Researcher: The starting design is a nanobody against a MoaD/ThiS family protein from the Asgard archaea. How does it sit?

Target: MNIFIHCFGQVRTITNEAKLSIDVPEGSSITQAIDIFVKKFGEELEKLLYREGKLRDFYSIQIDRNNVRNDELSDTKVEMDQTISIIPFVSGG

Starting binder: QVQLQESGGGLVQPGGSLRLSCAASGSDFSLYIMGWYRQPPGKQREWVATIFIDGVPNYADSVKGRFAISRDNAKNTVYLQMNDLKPEDTAVYYCNAFLDVRSSWGQGTQVTVSS

The predicted pose of the binder on its target:
């Protein structure tokens, strides 16, 4: 299943693209899709996005243009061709 | 490379049950996200169910409550228990294994639901 990742700040620097397409299994949650994205780009992205195996809580997550609360990410499925936006909350981020 | 072999398909009456199996070989099965897909006659392949490495399952709306995906890492096997089968469940069922950005597919097993 194709989805898009919209990248900002340091995430964009690592991916070298503002918006990229990735394949994930159908039925993936936002959390599972982000984990697949992180593994595609390796340790540099993992250290940037994750602390102790969890998404750092200063990232705001949107699916298309709708905010998703961080405690709902695991319960929210991604659909074909939707865009996950990973938005740093802190300045300089 | 992972190799996948489906089995358990057949002819069944509406309301019946079947259990599909998919045996994996050639790699560490526990690292793969496993899934079932189906291709109805004259239609495109469609997603049925996915089971993640932590055992969390997800289902297409059309099968939720009737189908159950499970995995047995000791036997390198994923299962699809199909209950309350309907004629629209008639399809070739494919096993899928996903690791990183790669997918591997089985050859498929035919399920026919007919009176």

Modeller: It sits on the target's P25–S28 loop, numbering sequentially along each chain. Binder Y37, W47 and T50 hydrogen-bond to target E26, the latter two through its backbone. Binder I33 and F98 flank target P25, while F52, N58 and Y59 in CDR2 cover target G27, S28, Q32 and K77. All structures and outcomes here are computed, and none has been measured.

Researcher: The first round is F98W, in CDR3, where phenylalanine lies against target D23, V24 and P25. How does it compare with the start?

Modeller: Its predicted affinity is higher, so it becomes the working design. Tryptophan keeps those contacts, reaches target I36 and hydrogen-bonds to D23, while binder N58 gains a hydrogen bond to target Q32. The larger ring and its NH donor probably suit this partly greasy, partly acidic patch.

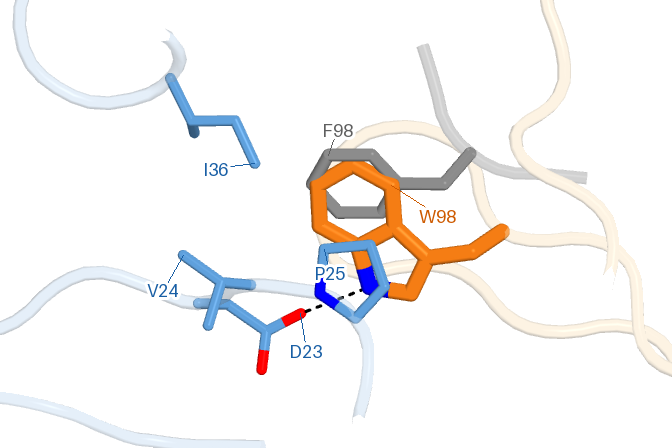
F98W beside target D23, V24, P25 and I36, with the old side chain gray, the new one orange and target residues blue. The close-ups each come from a single predicted structure, whose polar contacts are dashed; the discussion ignores those that don't recur across predictions.

Researcher: F52D replaces the CDR2 ring resting on target S28 and Q32. Is it true that it binds more poorly?

Modeller: Yes, it is predicted to be far worse, with no reliable binding pose. Aspartate probably cannot replace the ring's broad packing surface.

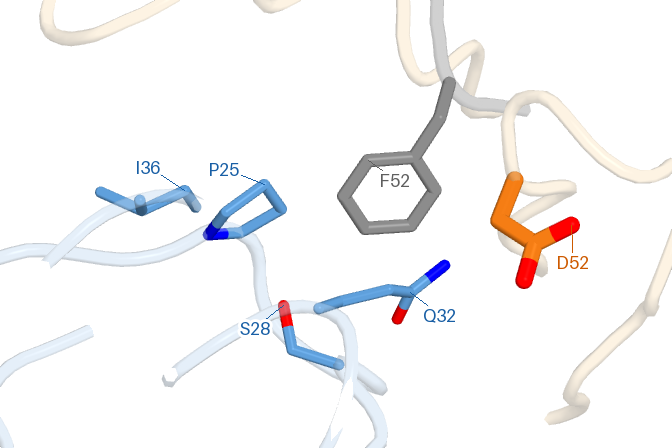
F52D with target P25, S28, Q32 and I36.

Researcher: If that same ring over S28 and Q32 becomes leucine, F52L, which way does binding move?

Modeller: Sharply downward, the prediction says, and again no dependable pose emerges. Being hydrophobic seems insufficient here, so the ring's size or flatness may matter.

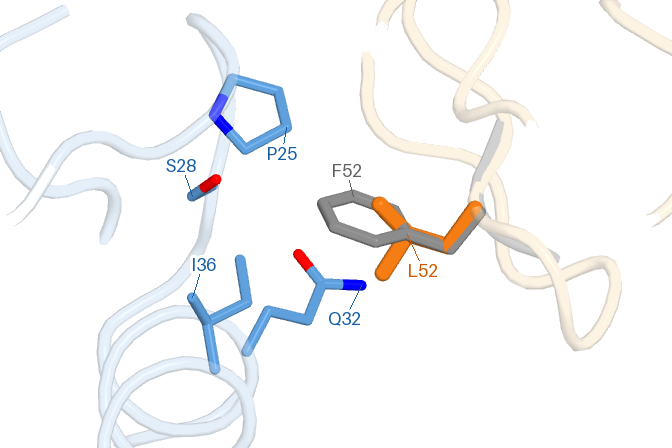
F52L laid onto the earlier pose, with target P25, S28, Q32 and I36.

Researcher: F52L/D100T/V101H adds edits at two CDR3 residues that only graze target D23. How does it compare?

Modeller: It falls far short in predicted affinity and has no convincing pose. F52L does that alone, so we learn little about the other two edits.

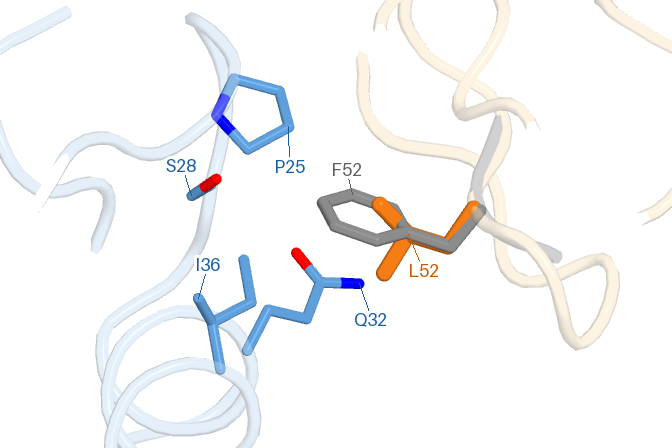
F52L from this combination, laid onto the earlier pose, with target P25, S28, Q32 and I36.

Researcher: F29I changes a CDR1 residue with no steady hold on the target. Does binding suffer?

Modeller: No, predicted binding is comparable, and the working design stays. Isoleucine makes no lasting contact either, which probably explains the indifference.

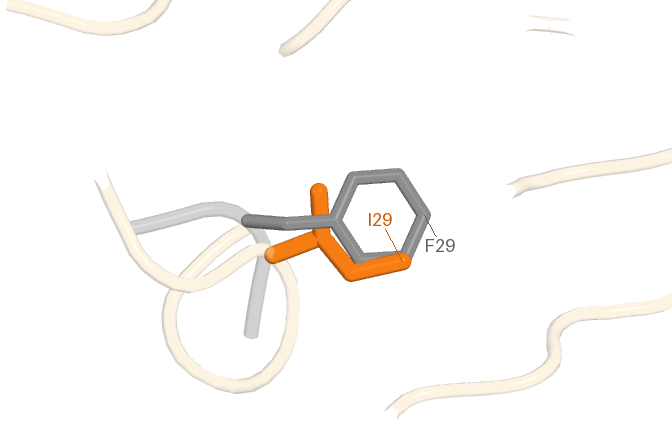
F29I, with no target residue close enough to draw.

Researcher: Binder N58 lies against target G27 and hydrogen-bonds to its backbone and to Q32. Where would N58T take binding?

Modeller: Far downward, most likely, as the model cannot place the binder confidently. Threonine is polar too, but its short, branched side chain probably cannot make the amide's bonds.

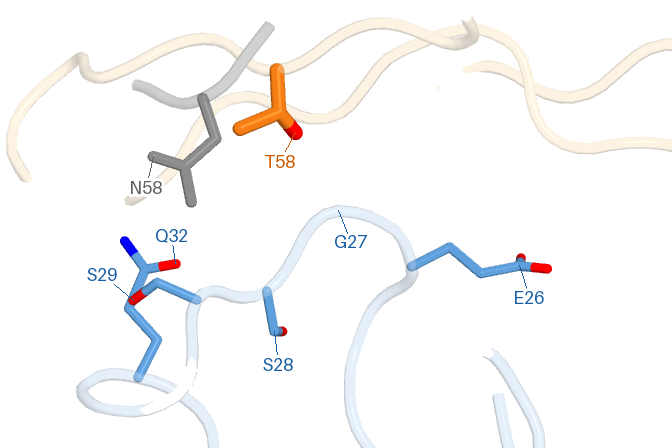
N58T with target E26, G27, S28, S29 and Q32.

Researcher: Next is I33V/T50N/V56K. Binder I33 packs against target P25, T50 bonds to the E26 backbone, and V56 brushes Q32. How does it compare?

Modeller: It far outperforms the working design in the prediction, and all three edits carry forward. V33 and N50 keep their predecessors' contacts, and K56 hydrogen-bonds to the backbone of target S74. Binder F52 loses touch with S28, and N58 loses its bond to G27. The contacts do not readily explain so large a gain, and this round cannot apportion the credit.

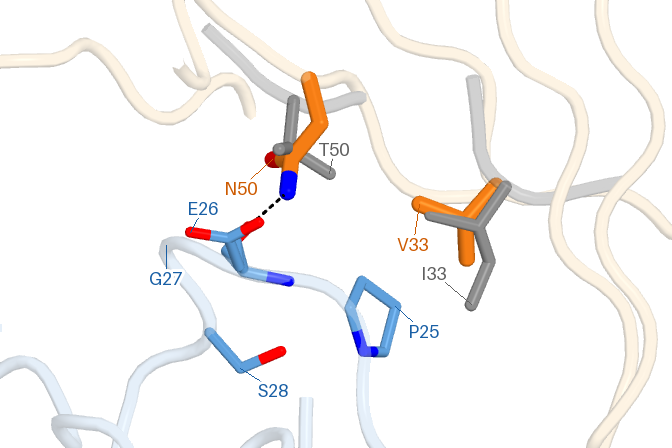
T50N and I33V with target P25, E26, G27 and S28.

Researcher: V33E changes the CDR1 valine now against target P25. Is binding poorer?

Modeller: Yes, much poorer by prediction, with no trustworthy pose. Isoleucine and valine both offer the proline ring a nonpolar surface, whereas glutamate probably brings a charge that is costly to bury.

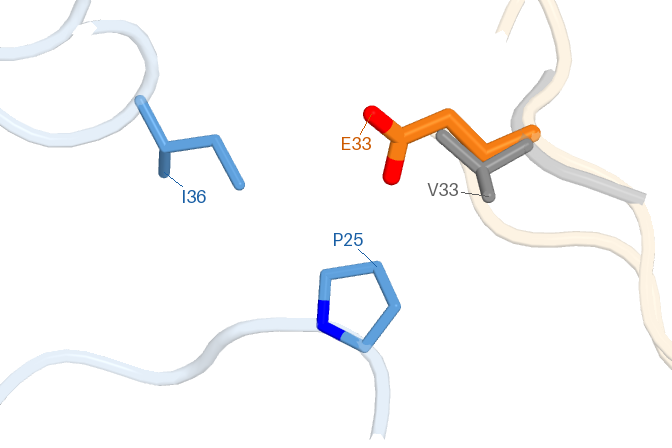
V33E laid onto the earlier pose, with target P25 and I36.

Researcher: Suppose binder N50, bonded to the backbone of target E26, takes the edit N50D. Which way does binding go?

Modeller: It is expected to fall steeply, and the pose becomes uncertain. Aspartate has nearly the same shape, but it likely suffers from lacking a hydrogen-bond donor and from putting negative charge near E26.

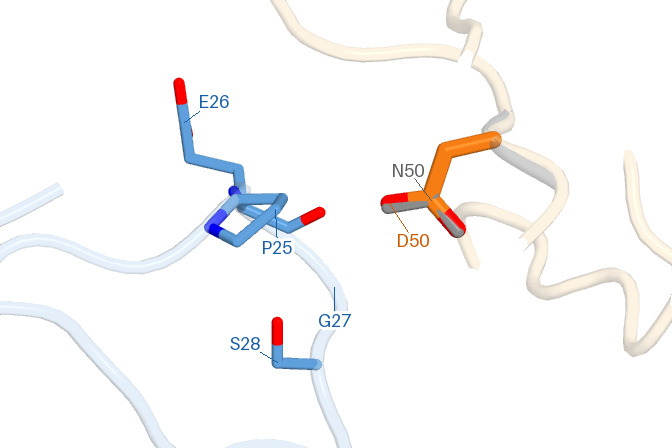
N50D laid onto the earlier pose, with target P25, E26, G27 and S28.

Researcher: How does N58Q/W98F/D100R compare? Binder N58 touches target G27 and Q32, W98 bonds to D23 and covers V24, P25 and I36, and D100 skims D23.

Modeller: Its predicted binding falls far short, with no settled pose. Lengthening the amide at 58 and undoing the tryptophan could both cost contacts, but no single edit can be blamed.

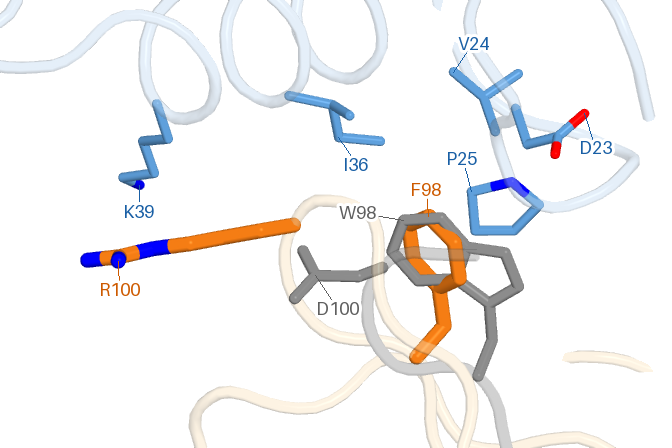
W98F and D100R with target D23, V24, P25, I36 and K39.

Researcher: N50T restores the original threonine where asparagine bonds to the target's E26 backbone. Does that weaken binding?

Modeller: Yes, greatly, according to the prediction. Threonine still makes that bond, binder F52 regains G27 and S28, N58 bonds to G27 again, and binder K64 no longer sits near the like-charged target K77. However, W98 loses its bond to D23. Asparagine may seat the whole binder more favorably, and this reversal suggests it contributes substantially to the earlier triple edit's gain.

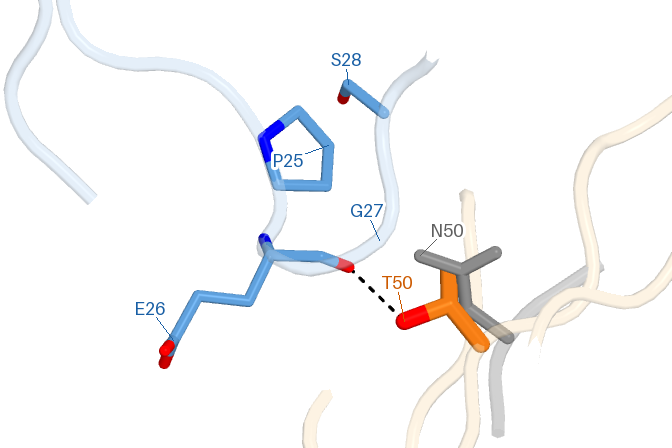
N50T with target P25, E26, G27 and S28.

Researcher: Binder F52 now rests on target P25 and Q32, N58 meets G27 and Q32, and V101 grazes D23. Where would F52K/N58D/V101Q move binding?

Modeller: Far downward in the model, leaving no credible pose. Losing both the ring and the amide is a plausible cause, given the single edits at those positions, though the effects cannot be separated.

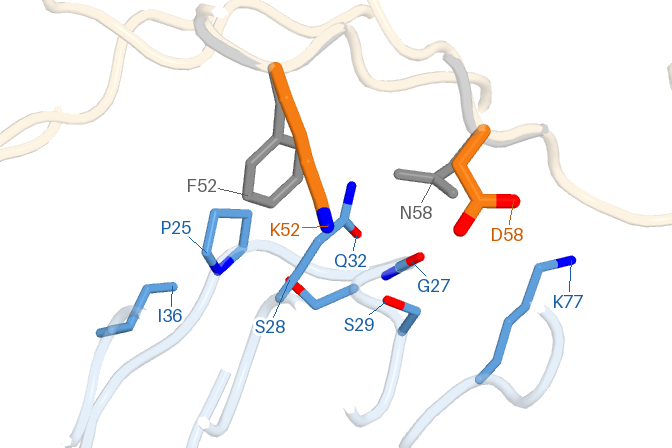
F52K and N58D laid onto the earlier pose, with target residues including P25, G27, Q32 and K77.

Researcher: How does V101E compare, changing only that valine at the edge of target D23?

Modeller: It outperforms the working design in predicted affinity and replaces it. Glutamate packs against D23, hydrogen-bonds to its backbone and forms a salt bridge with target K40. Its length and charge probably turn a marginal position into a useful one. Histidine and glutamine appear here only alongside other edits, so they offer no fair comparison.

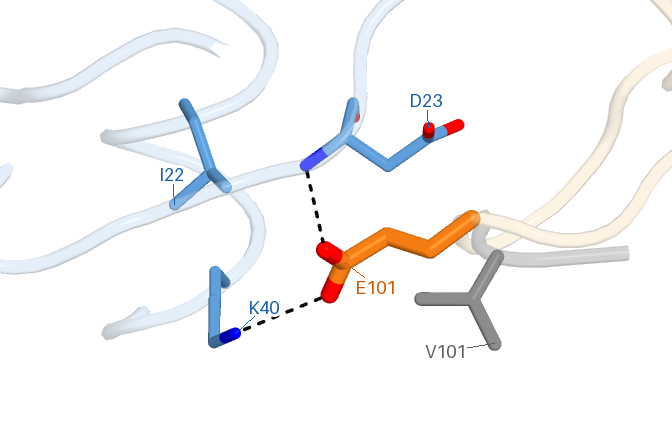
V101E with target I22, D23 and K40.

Researcher: G55D/P57A/L99R alters two CDR2 residues and one in CDR3, none in steady contact with the target. Is it a poorer binder?

Modeller: No, computed binding is about the same, and the edits are not kept. The new residues do not engage the target either, which is probably why the added charges are tolerated.

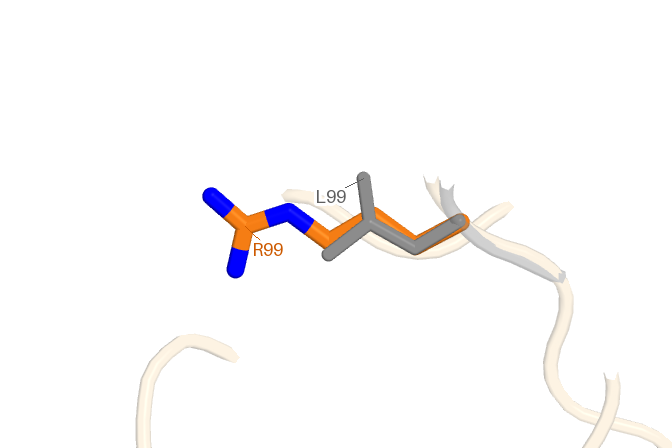
L99R, with no target residue close enough to draw.

Researcher: If the working design acquires S103N, at a CDR3 serine with no regular target contact, what happens to binding?

Modeller: It is predicted to stay flat, so serine remains. Asparagine just reaches target D23, apparently too lightly to matter.

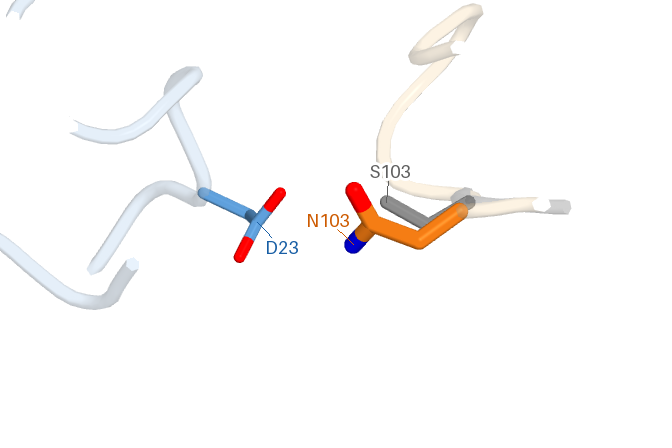
S103N with target D23.

Researcher: How does F52L compare in the present background, where the ring lies on target P25 and Q32?

Modeller: It falls far short in the prediction, again without a reliable pose. The gains elsewhere do not seem to make the ring dispensable.

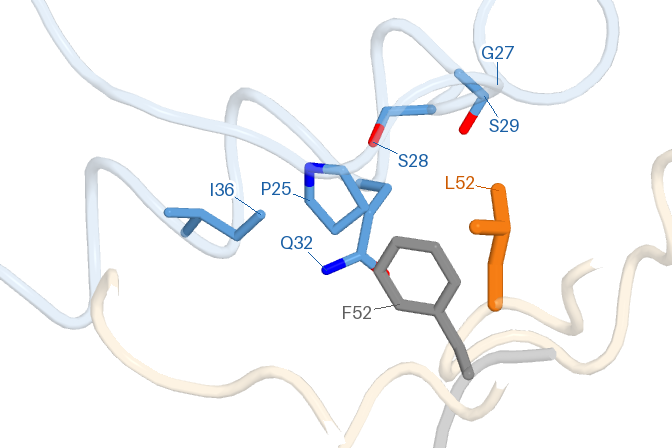
F52L with target residues including P25, G27, Q32 and I36.

Researcher: Does P57A alone, at a CDR2 proline with no stable target contact, weaken binding?

Modeller: No, modelled binding is comparable, and the working design is unchanged. Alanine also stays clear of the target, and the proline's rigidity appears unnecessary.

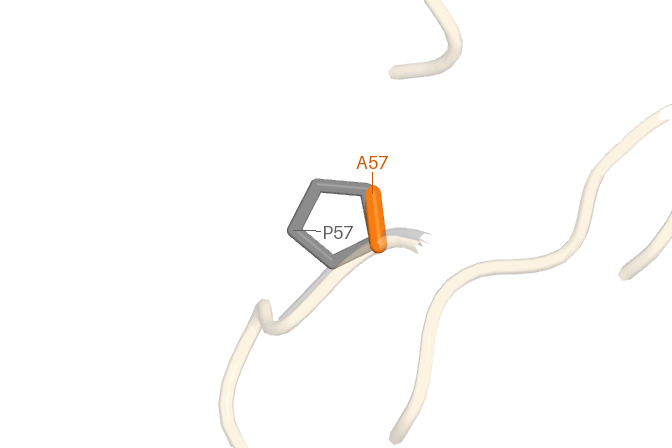
P57A, with no target residue close enough to draw.

Researcher: Which design is best overall?

Modeller: The one carrying I33V/T50N/V56K/F98W/V101E. It is predicted to bind far better than the start, with a confidently modelled interface.

Final binder: QVQLQESGGGLVQPGGSLRLSCAASGSDFSLYVMGWYRQPPGKQREWVANIFIDGKPNYADSVKGRFAISRDNAKNTVYLQMNDLKPEDTAVYYCNAWLDERSSWGQGTQVTVSS

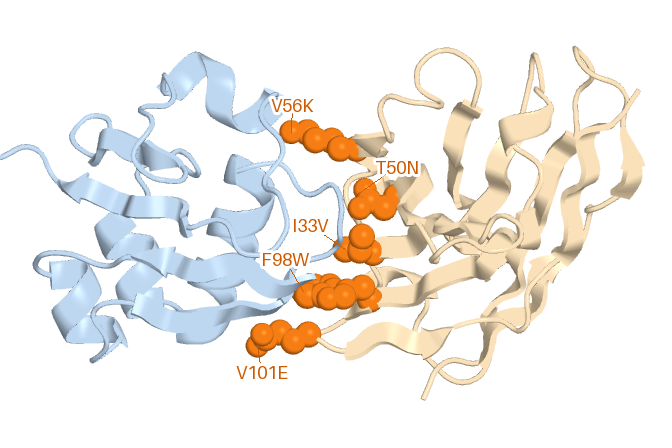
The whole final complex, with the target pale blue, the binder pale orange and side chains that differ from the start as orange spheres.

Researcher: What does this target want from a binder?

Modeller: The predictions favor a close fit around the target's P25–G27 stretch. That means a nonpolar residue such as valine at binder position 33, phenylalanine at 52, and asparagines at 50 and 58 to bond with the E26 backbone and Q32. In CDR3, they favor tryptophan at 98, bonding to D23 and reaching I36, and glutamate at 101, pairing with K40.

Binder Y37 and W47 lie against target E26, and Y59 and D61 hold target K77, though no edit tests these four. K56 is retained, but its own contribution is unknown. The edits at binder positions 29, 55, 57, 99 and 103 make little predicted difference.

The predictions argue against acidic residues at 33, 50 and 52, against threonine at 50 or 58, and against giving up the ring at 52, even for leucine.